# A minibinder for an Fe-S metabolism associated domain

Our starting design is a 64-residue minibinder that lays its second helix, the following loop and the start of its third helix against an Fe-S metabolism associated domain-containing protein.

The target: MGGMTDQPAPMPVLADLQEEYEFLDADDRYRLLIDLGRGLEDMPDALKTDTTLVRGCSAAVWVYPTVLDDGRLHFLADSNAAITKGIIALVLLTVQDRAPAEIGATDIEGALAPFDLKNQLSSNRTQGIPNMIALIRETAARYA

The starting design: PILPPSERPEAVKAFFRERVAANPDITALELKEDSIDFLAQYDDFDEADLAELSRKVDAFLASQ

Modelled complex:
């Protein structure tokens, strides 16, 4: 009974967040992104390497895939910039703890579109998002 | 305890000067975002007045 209300699936969580975000002014949108970033799972420093670094990001961004016992992918990621950590958290909500085939079939860009990141943020914050998505998709294809 | 930069105007101005020196072409939006990242390091970030930060950014850049 209680467990169903406490752990919604990732896409319903994103839909609830989109509904909140739409109501917020620009400054409260920054706060929401930073709060999301504060919720990112800790990424061990040993995993923050040149190999896990995502190219094309103004801030440092690291992404590392892990595989759960049932074959779903679980990404660890971090950034040295609070706004960018929030962007990472949004991206991970579209793909986290899903099977490689499900990730490959996900319209990640479409799921992010309601957050209007390019119009809310400078290009320094958004120009690396395509590379992050490409990395996630390439990873899913490899494990598929 | 040291007050956060959002509550110490001189620390915020020092941050603005450093960022403009590093990037003379920095836009108001970019400086605001960098300033938000800077302030977010502190425990009382939730108390920061981001509208006032925007005004300080605009005033600082206009004075350059």
């Amino acid at each position: 009974m209680g467990g169903m209300t406490d752990q919604p699936a990732p896409m319903p969580v994103l839909a609830d967040l989109q509904e909140e975000y739409e109501f917020l002014d620009a400054d409260d949108r920054y706060r929401l992104l930073i709060d999301l970033g504060r919720g990112l799972e800790d990424m061990p420093d040993a995993l923050k390497t040149d190999t896990t670094l995502v190219r094309g990001c103004s801030a440092a961004v690291w992404v590392y895939p892990t595989v759960l016992d049932d074959g779903r992918l679980h990404f660890l990621a971090d950034s040295n910039a609070a706004i960018t950590k929030g962007i990472i958290a949004l991206v991970l909500l579209t793909v986290q703890d899903r099977a490689p085939a499900e990730i490959g079939a996900t319209d990640i860009e479409g799921a992010l579109a309601p957050f209007d990141l390019k119009n809310q943020l400078s290009s320094n914050r958004t120009q690396g998002i395509p590379n992050m998505i490409a990395l996630i998709r390439e990873t899913a294809a490899r494990y598929a | 305890p040291i007050l956060p930069p959002s509550e110490r105007p001189e620390a915020v101005k020092a941050f603005f000067r450093e960022r403009v020196a590093a990037n003379p072409d920095i836009t108001a939006l970019e400086l605001k975002e960098d300033s938000i990242d800077f302030l977010a390091q502190y425990d009382d970030f939730d108390e920061a007045d981001l509208a006032e930060l925007s005004r300080k950014v605009d005033a600082f850049l206009a004075s350059q």

Along the binder's second helix, E33 and D37 hydrogen-bond to the target and, with D34, pair with target R125. Further on, the binder meets target D27, R31, I34 and R38. Nothing here is measured in a lab: every structure is computed, and every outcome is a prediction from the modelled interface.

## D37Y/L50F

We begin with D37Y/L50F. Binder D37 hydrogen-bonds to the backbone of target A82 and I83 and pairs with R125; binder L50 rests against target D27 and R31.

Set against the starting design, this candidate is predicted to bind far more weakly. No reliable pose emerges. Losing the aspartate's charge and compact shape could explain that, though L50F may contribute.

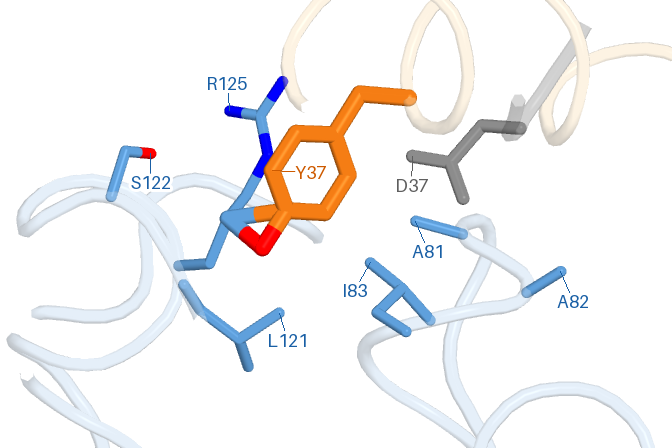
D37Y near target A82, I83 and R125, with the old side chain gray, the new one orange and target residues blue. Each close-up shows one of several predicted models, with close polar atoms joined by dashes; the description keeps to bonds found in a majority of the models.

## L29N

Binder L29, which lies against target L121 and S122, becomes asparagine.

This candidate is expected to bind much more weakly. N29 only grazes target Y30, and across the interface binder F45 leaves target I34. The lost leucine packing may matter, but hardly explains so large a drop.

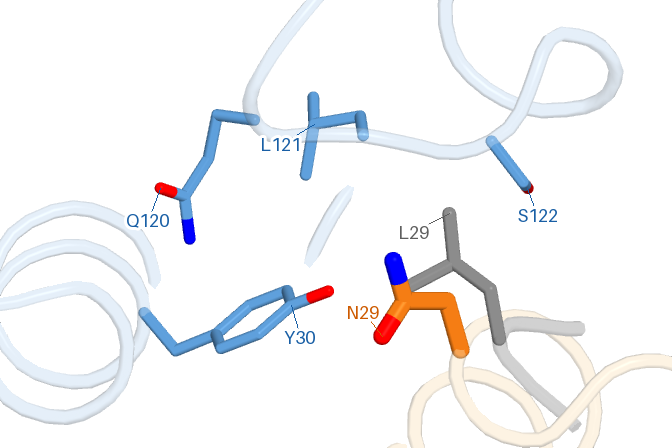
L29N beside target Y30, L121 and S122.

## L29T

Now the same leucine, leaning on target L121 and S122, becomes threonine.

Predicted affinity is about maintained, and we keep the starting design. T29 merely brushes target Y30 and S122, so the leucine's packing seems dispensable. Binder F45 keeps its contact this time, but why threonine and asparagine differ so much remains unclear.

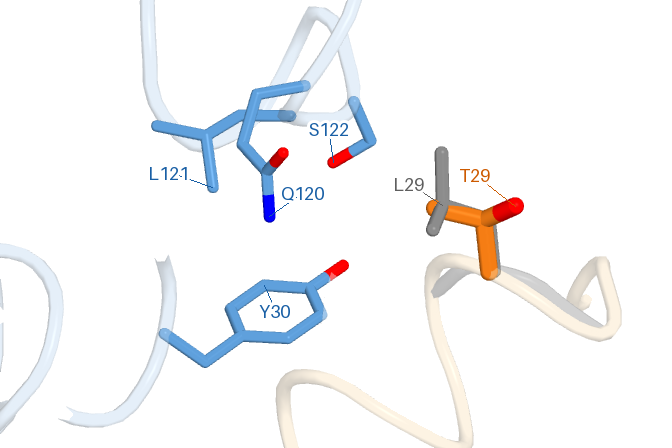
L29T beside target Y30, L121 and S122.

## D37K

D37K reverses the charge that faces target R125 and the backbone of A82 and I83.

In the model, binding is severely impaired, with no dependable pose. Lysine cannot accept hydrogen bonds from backbone amides, and it probably repels the arginine.

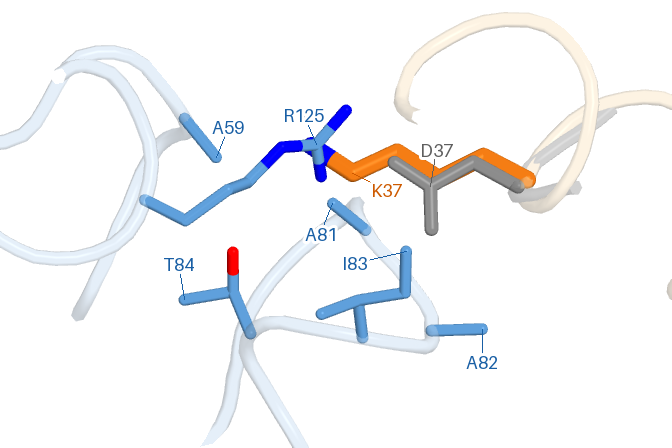
D37K laid onto the earlier design's pose, near target A82, I83 and R125.

## A40I

Binder A40, in glancing contact with target I34, R38 and A82, becomes isoleucine.

Against the best design so far, predicted binding is far inferior. I40 gains no real packing, while binder E33 loses its salt bridge to target R125 and its packing against Y30. Perhaps the bulk shifts the helix.

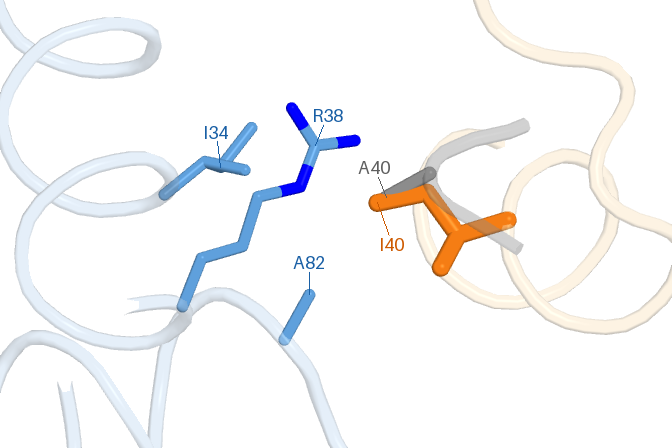
A40I among target I34, R38 and A82.

## K32Y/E33D

Next comes K32Y/E33D. Binder K32 pairs with target D27; binder E33 nestles among target Y30, I83, S122 and R125, hydrogen-bonding to the serine and pairing with the arginine.

We expect weaker binding from this candidate. Y32 hydrogen-bonds to target D27 and leans on Y30, and D33 keeps much of the glutamate's network, but both salt bridges disappear. Either loss could be responsible.

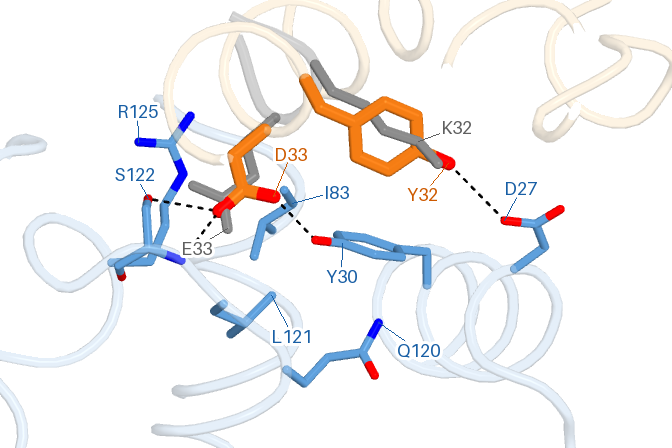
K32Y/E33D with target D27, Y30, S122 and R125.

## A51K

Binder A51, whose backbone hydrogen-bonds to target D27, becomes lysine.

Computed affinity decreases. K51 only skims target D25 and D27, forming no salt bridge, and the backbone bond is gone. A long side chain may keep this helix from approaching closely.

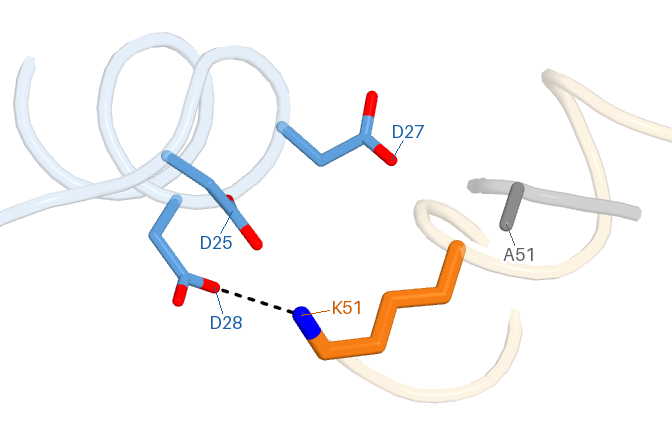
A51K near target D25, D27 and D28.

## A51Q

A51Q puts a neutral glutamine at that same backbone contact with target D27.

Binding is predicted to suffer. The backbone bond again vanishes, and binder F45 and D46 let go of target I34 and R38. Since lysine and glutamine behave alike, size is a likelier cause than charge.

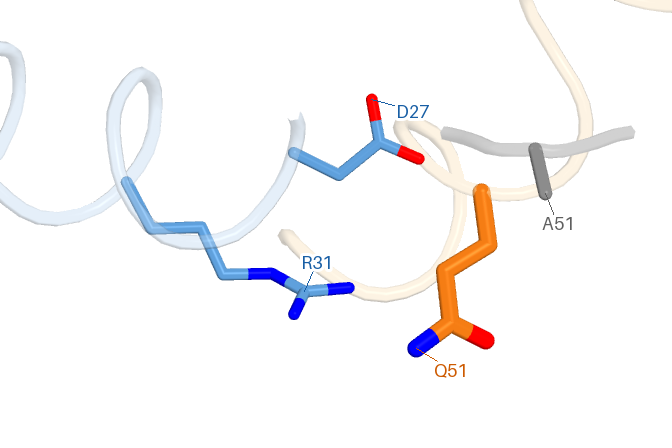
A51Q near target D27 and R31.

## L29K

We return to binder L29, against target L121 and S122, with lysine.

Compared with the starting design, predicted binding is superior, and this becomes the best design so far. K29 preserves the packing and adds hydrogen bonds to the backbone of target N119 and Q120, although binder E30 releases target N124. Lysine plausibly does two jobs, lying along the surface and offering its amine to carbonyls that asparagine and threonine do not reach.

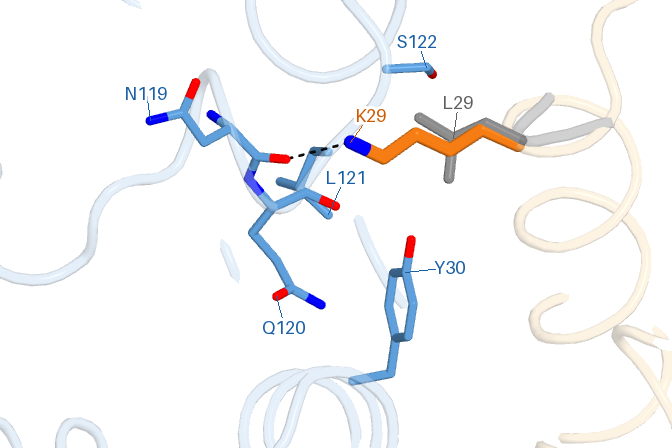
L29K with target N119, Q120, L121 and S122.

## F45I/D49S

Carrying K29 forward, we try F45I/D49S. Binder F45 touches target I34 and hydrogen-bonds through its backbone to R31; binder D49 has no lasting contact.

This candidate is predicted to bind less well than the best design so far. I45 keeps both interactions and S49 grazes target R31, but binder A40 and D46 lose contacts with target I34 and R31, respectively. The loop may sit differently, through either mutation.

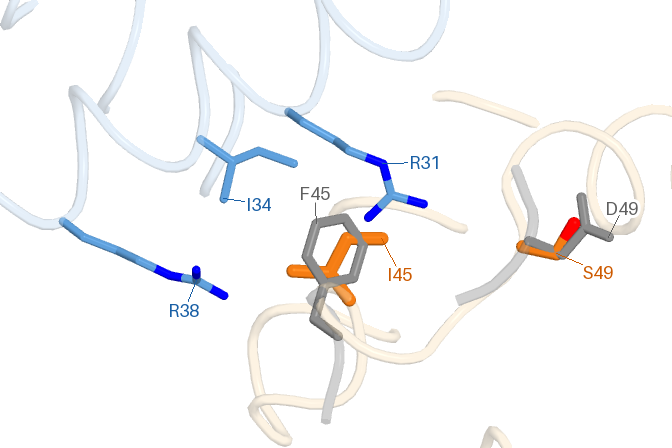
F45I/D49S near target R31, I34 and R38.

## A48S/L50I

Here we combine A48S/L50I. Binder A48 hydrogen-bonds through its backbone to target R31, and binder L50 lies against target D27 and R31.

Modelled affinity falls. I50 adds contact with target Y30, but S48 disengages and binder F45 loses target R31 and I34. The extra packing apparently cannot offset a loosened loop, whichever mutation loosens it.

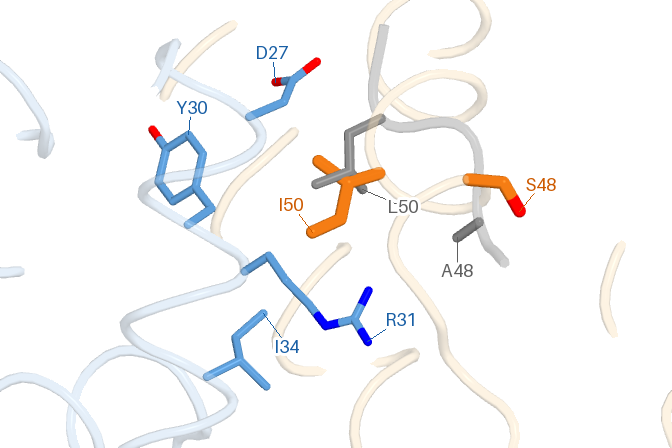
A48S/L50I with target D27, Y30, R31 and I34.

## E33K/D46E

Now consider E33K/D46E. Binder E33 bonds to target Y30, S122 and R125; binder D46 bonds to target R31 and R38 while sitting near the like-charged D35.

Predicted binding is badly impaired, and the model finds no convincing pose. A positive charge facing target R125 is the natural suspect, though D46E is not tested alone.

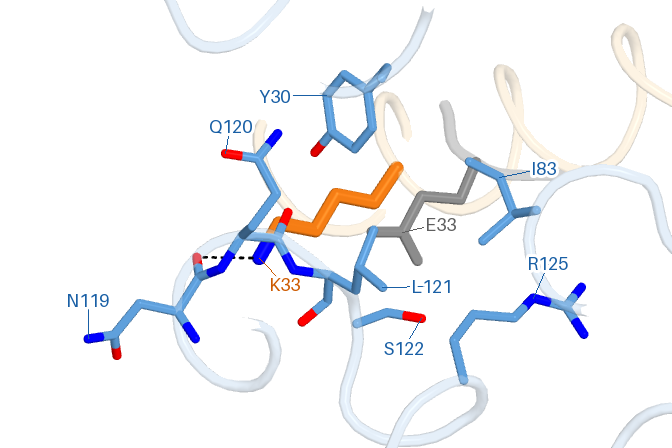
E33K near target Y30, S122 and R125.

## K29Q/D37S

K29Q/D37S removes two charges. Binder K29 bonds to the backbone of target N119 and Q120; binder D37 bonds to that of target A82 and I83 and pairs with R125.

Beside the best design so far, this candidate's computed binding is inferior. Q29 retains target Q120 and S122 but loses N119 and L121. S37 keeps the backbone bonds without the salt bridge. Those bonds may help preserve the pose, while either lost charge could explain the decline.

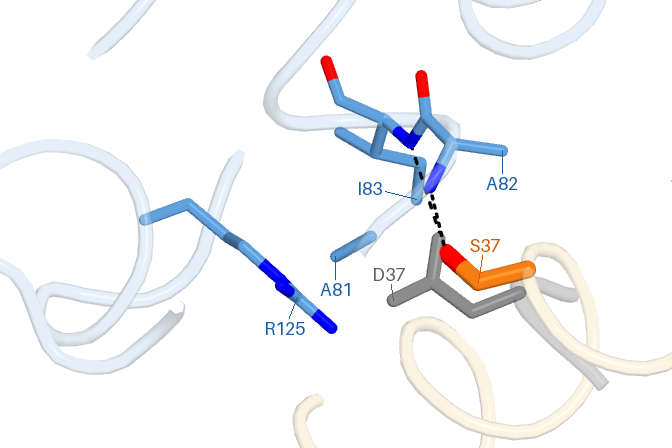
D37S with target A81, A82, I83 and R125.

## E33R/A48D

In E33R/A48D we replace the glutamate bonded to target Y30, S122 and R125, and the alanine whose backbone holds target R31.

We expect far weaker binding, and no trustworthy pose appears. As with lysine, a positive residue at binder position 33 probably repels target R125, although A48D could share the blame.

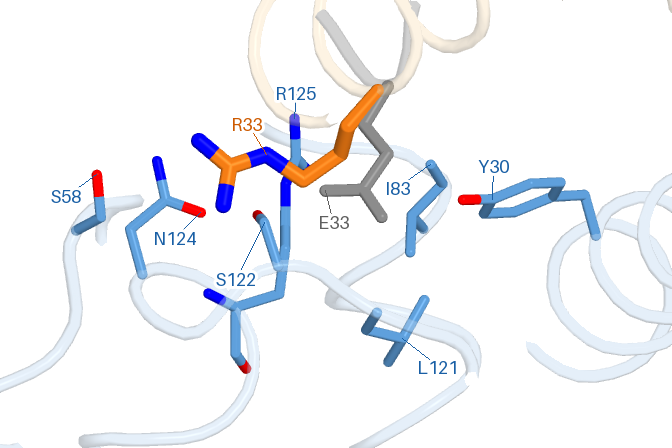
E33R laid onto the earlier design's pose, near target Y30, S122 and R125.

## A40W/L50W

A40W/L50W introduces two tryptophans. Binder A40 now contacts target I34 and, through its backbone, R38; binder L50 sits against target D27 and R31.

Predicted affinity drops sharply. W40 meets target A82 instead, and W50 spreads over target Y30, R31 and I34. Binder F45 loses its hold, and binder E33 loses its salt bridge, as with A40I. That echo suggests crowding at position 40, though W50 may add to it.

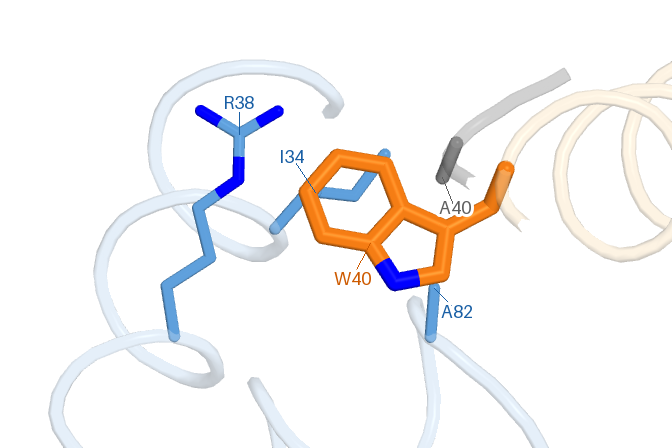
A40W among target I34, R38 and A82.

## I2T/A48V

We turn to I2T/A48V. Binder I2 makes no sustained contact, while the backbone of binder A48 bonds to target R31.

Binding is predicted to improve, making this the best design so far. T2 stays clear of the target and V48 keeps the backbone bond, while binder A40, F45 and D46 lose theirs. The contacts do not explain the gain, and we cannot credit either mutation alone.

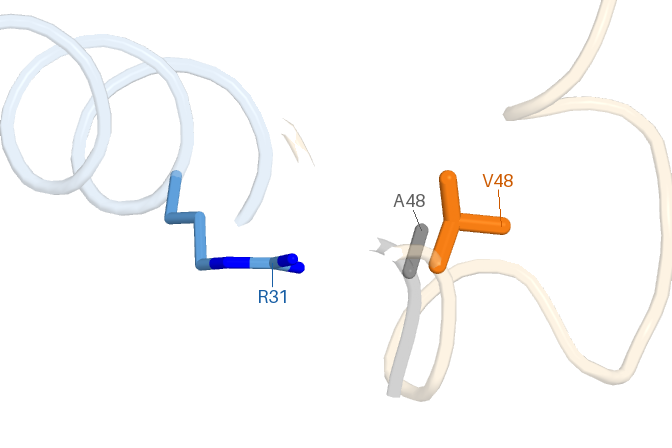
A48V beside target R31.

## D37K

On this new background, D37K again replaces the aspartate bonded to target A82, I83 and R125.

Against the best design so far, predicted binding is far inferior, with no credible pose. The mutations carried forward apparently cannot compensate for reversing this charge.

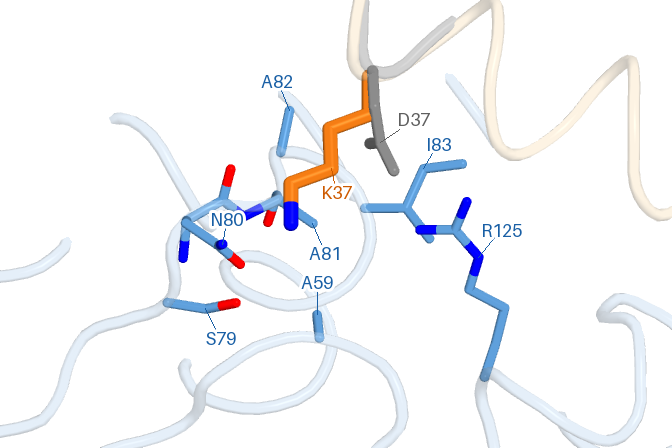
D37K laid onto the earlier design's pose, near target A81, A82, I83 and R125.

## What this target wants

The best design overall carries I2T/L29K/A48V, with a confidently modelled interface and stronger predicted binding than the start.

Its sequence: PTLPPSERPEAVKAFFRERVAANPDITAKELKEDSIDFLAQYDDFDEVDLAELSRKVDAFLASQ

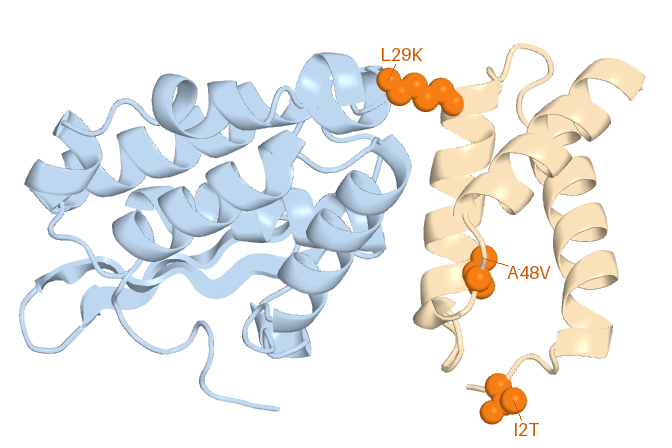
The final complex, with the target pale blue, the binder pale orange and the side chains that differ from the start as orange spheres.

The predictions favor an acidic core on the binder's second helix: E33 reaching target Y30, S122 and R125, and D37 holding target R125 and the backbone of A82 and I83. At binder position 29, they favor lysine, long enough to pack and to reach the backbone of target N119 and Q120.

Around that core, they favor keeping binder K32 opposite target D27, hydrophobic I36 and F45 against target I34, and L50 against target R31. Valine suits binder position 48, at least alongside T2. Alanine is preferred at binder positions 40 and 51, so the things to avoid are bulk at those two sites and positive charge facing target R125.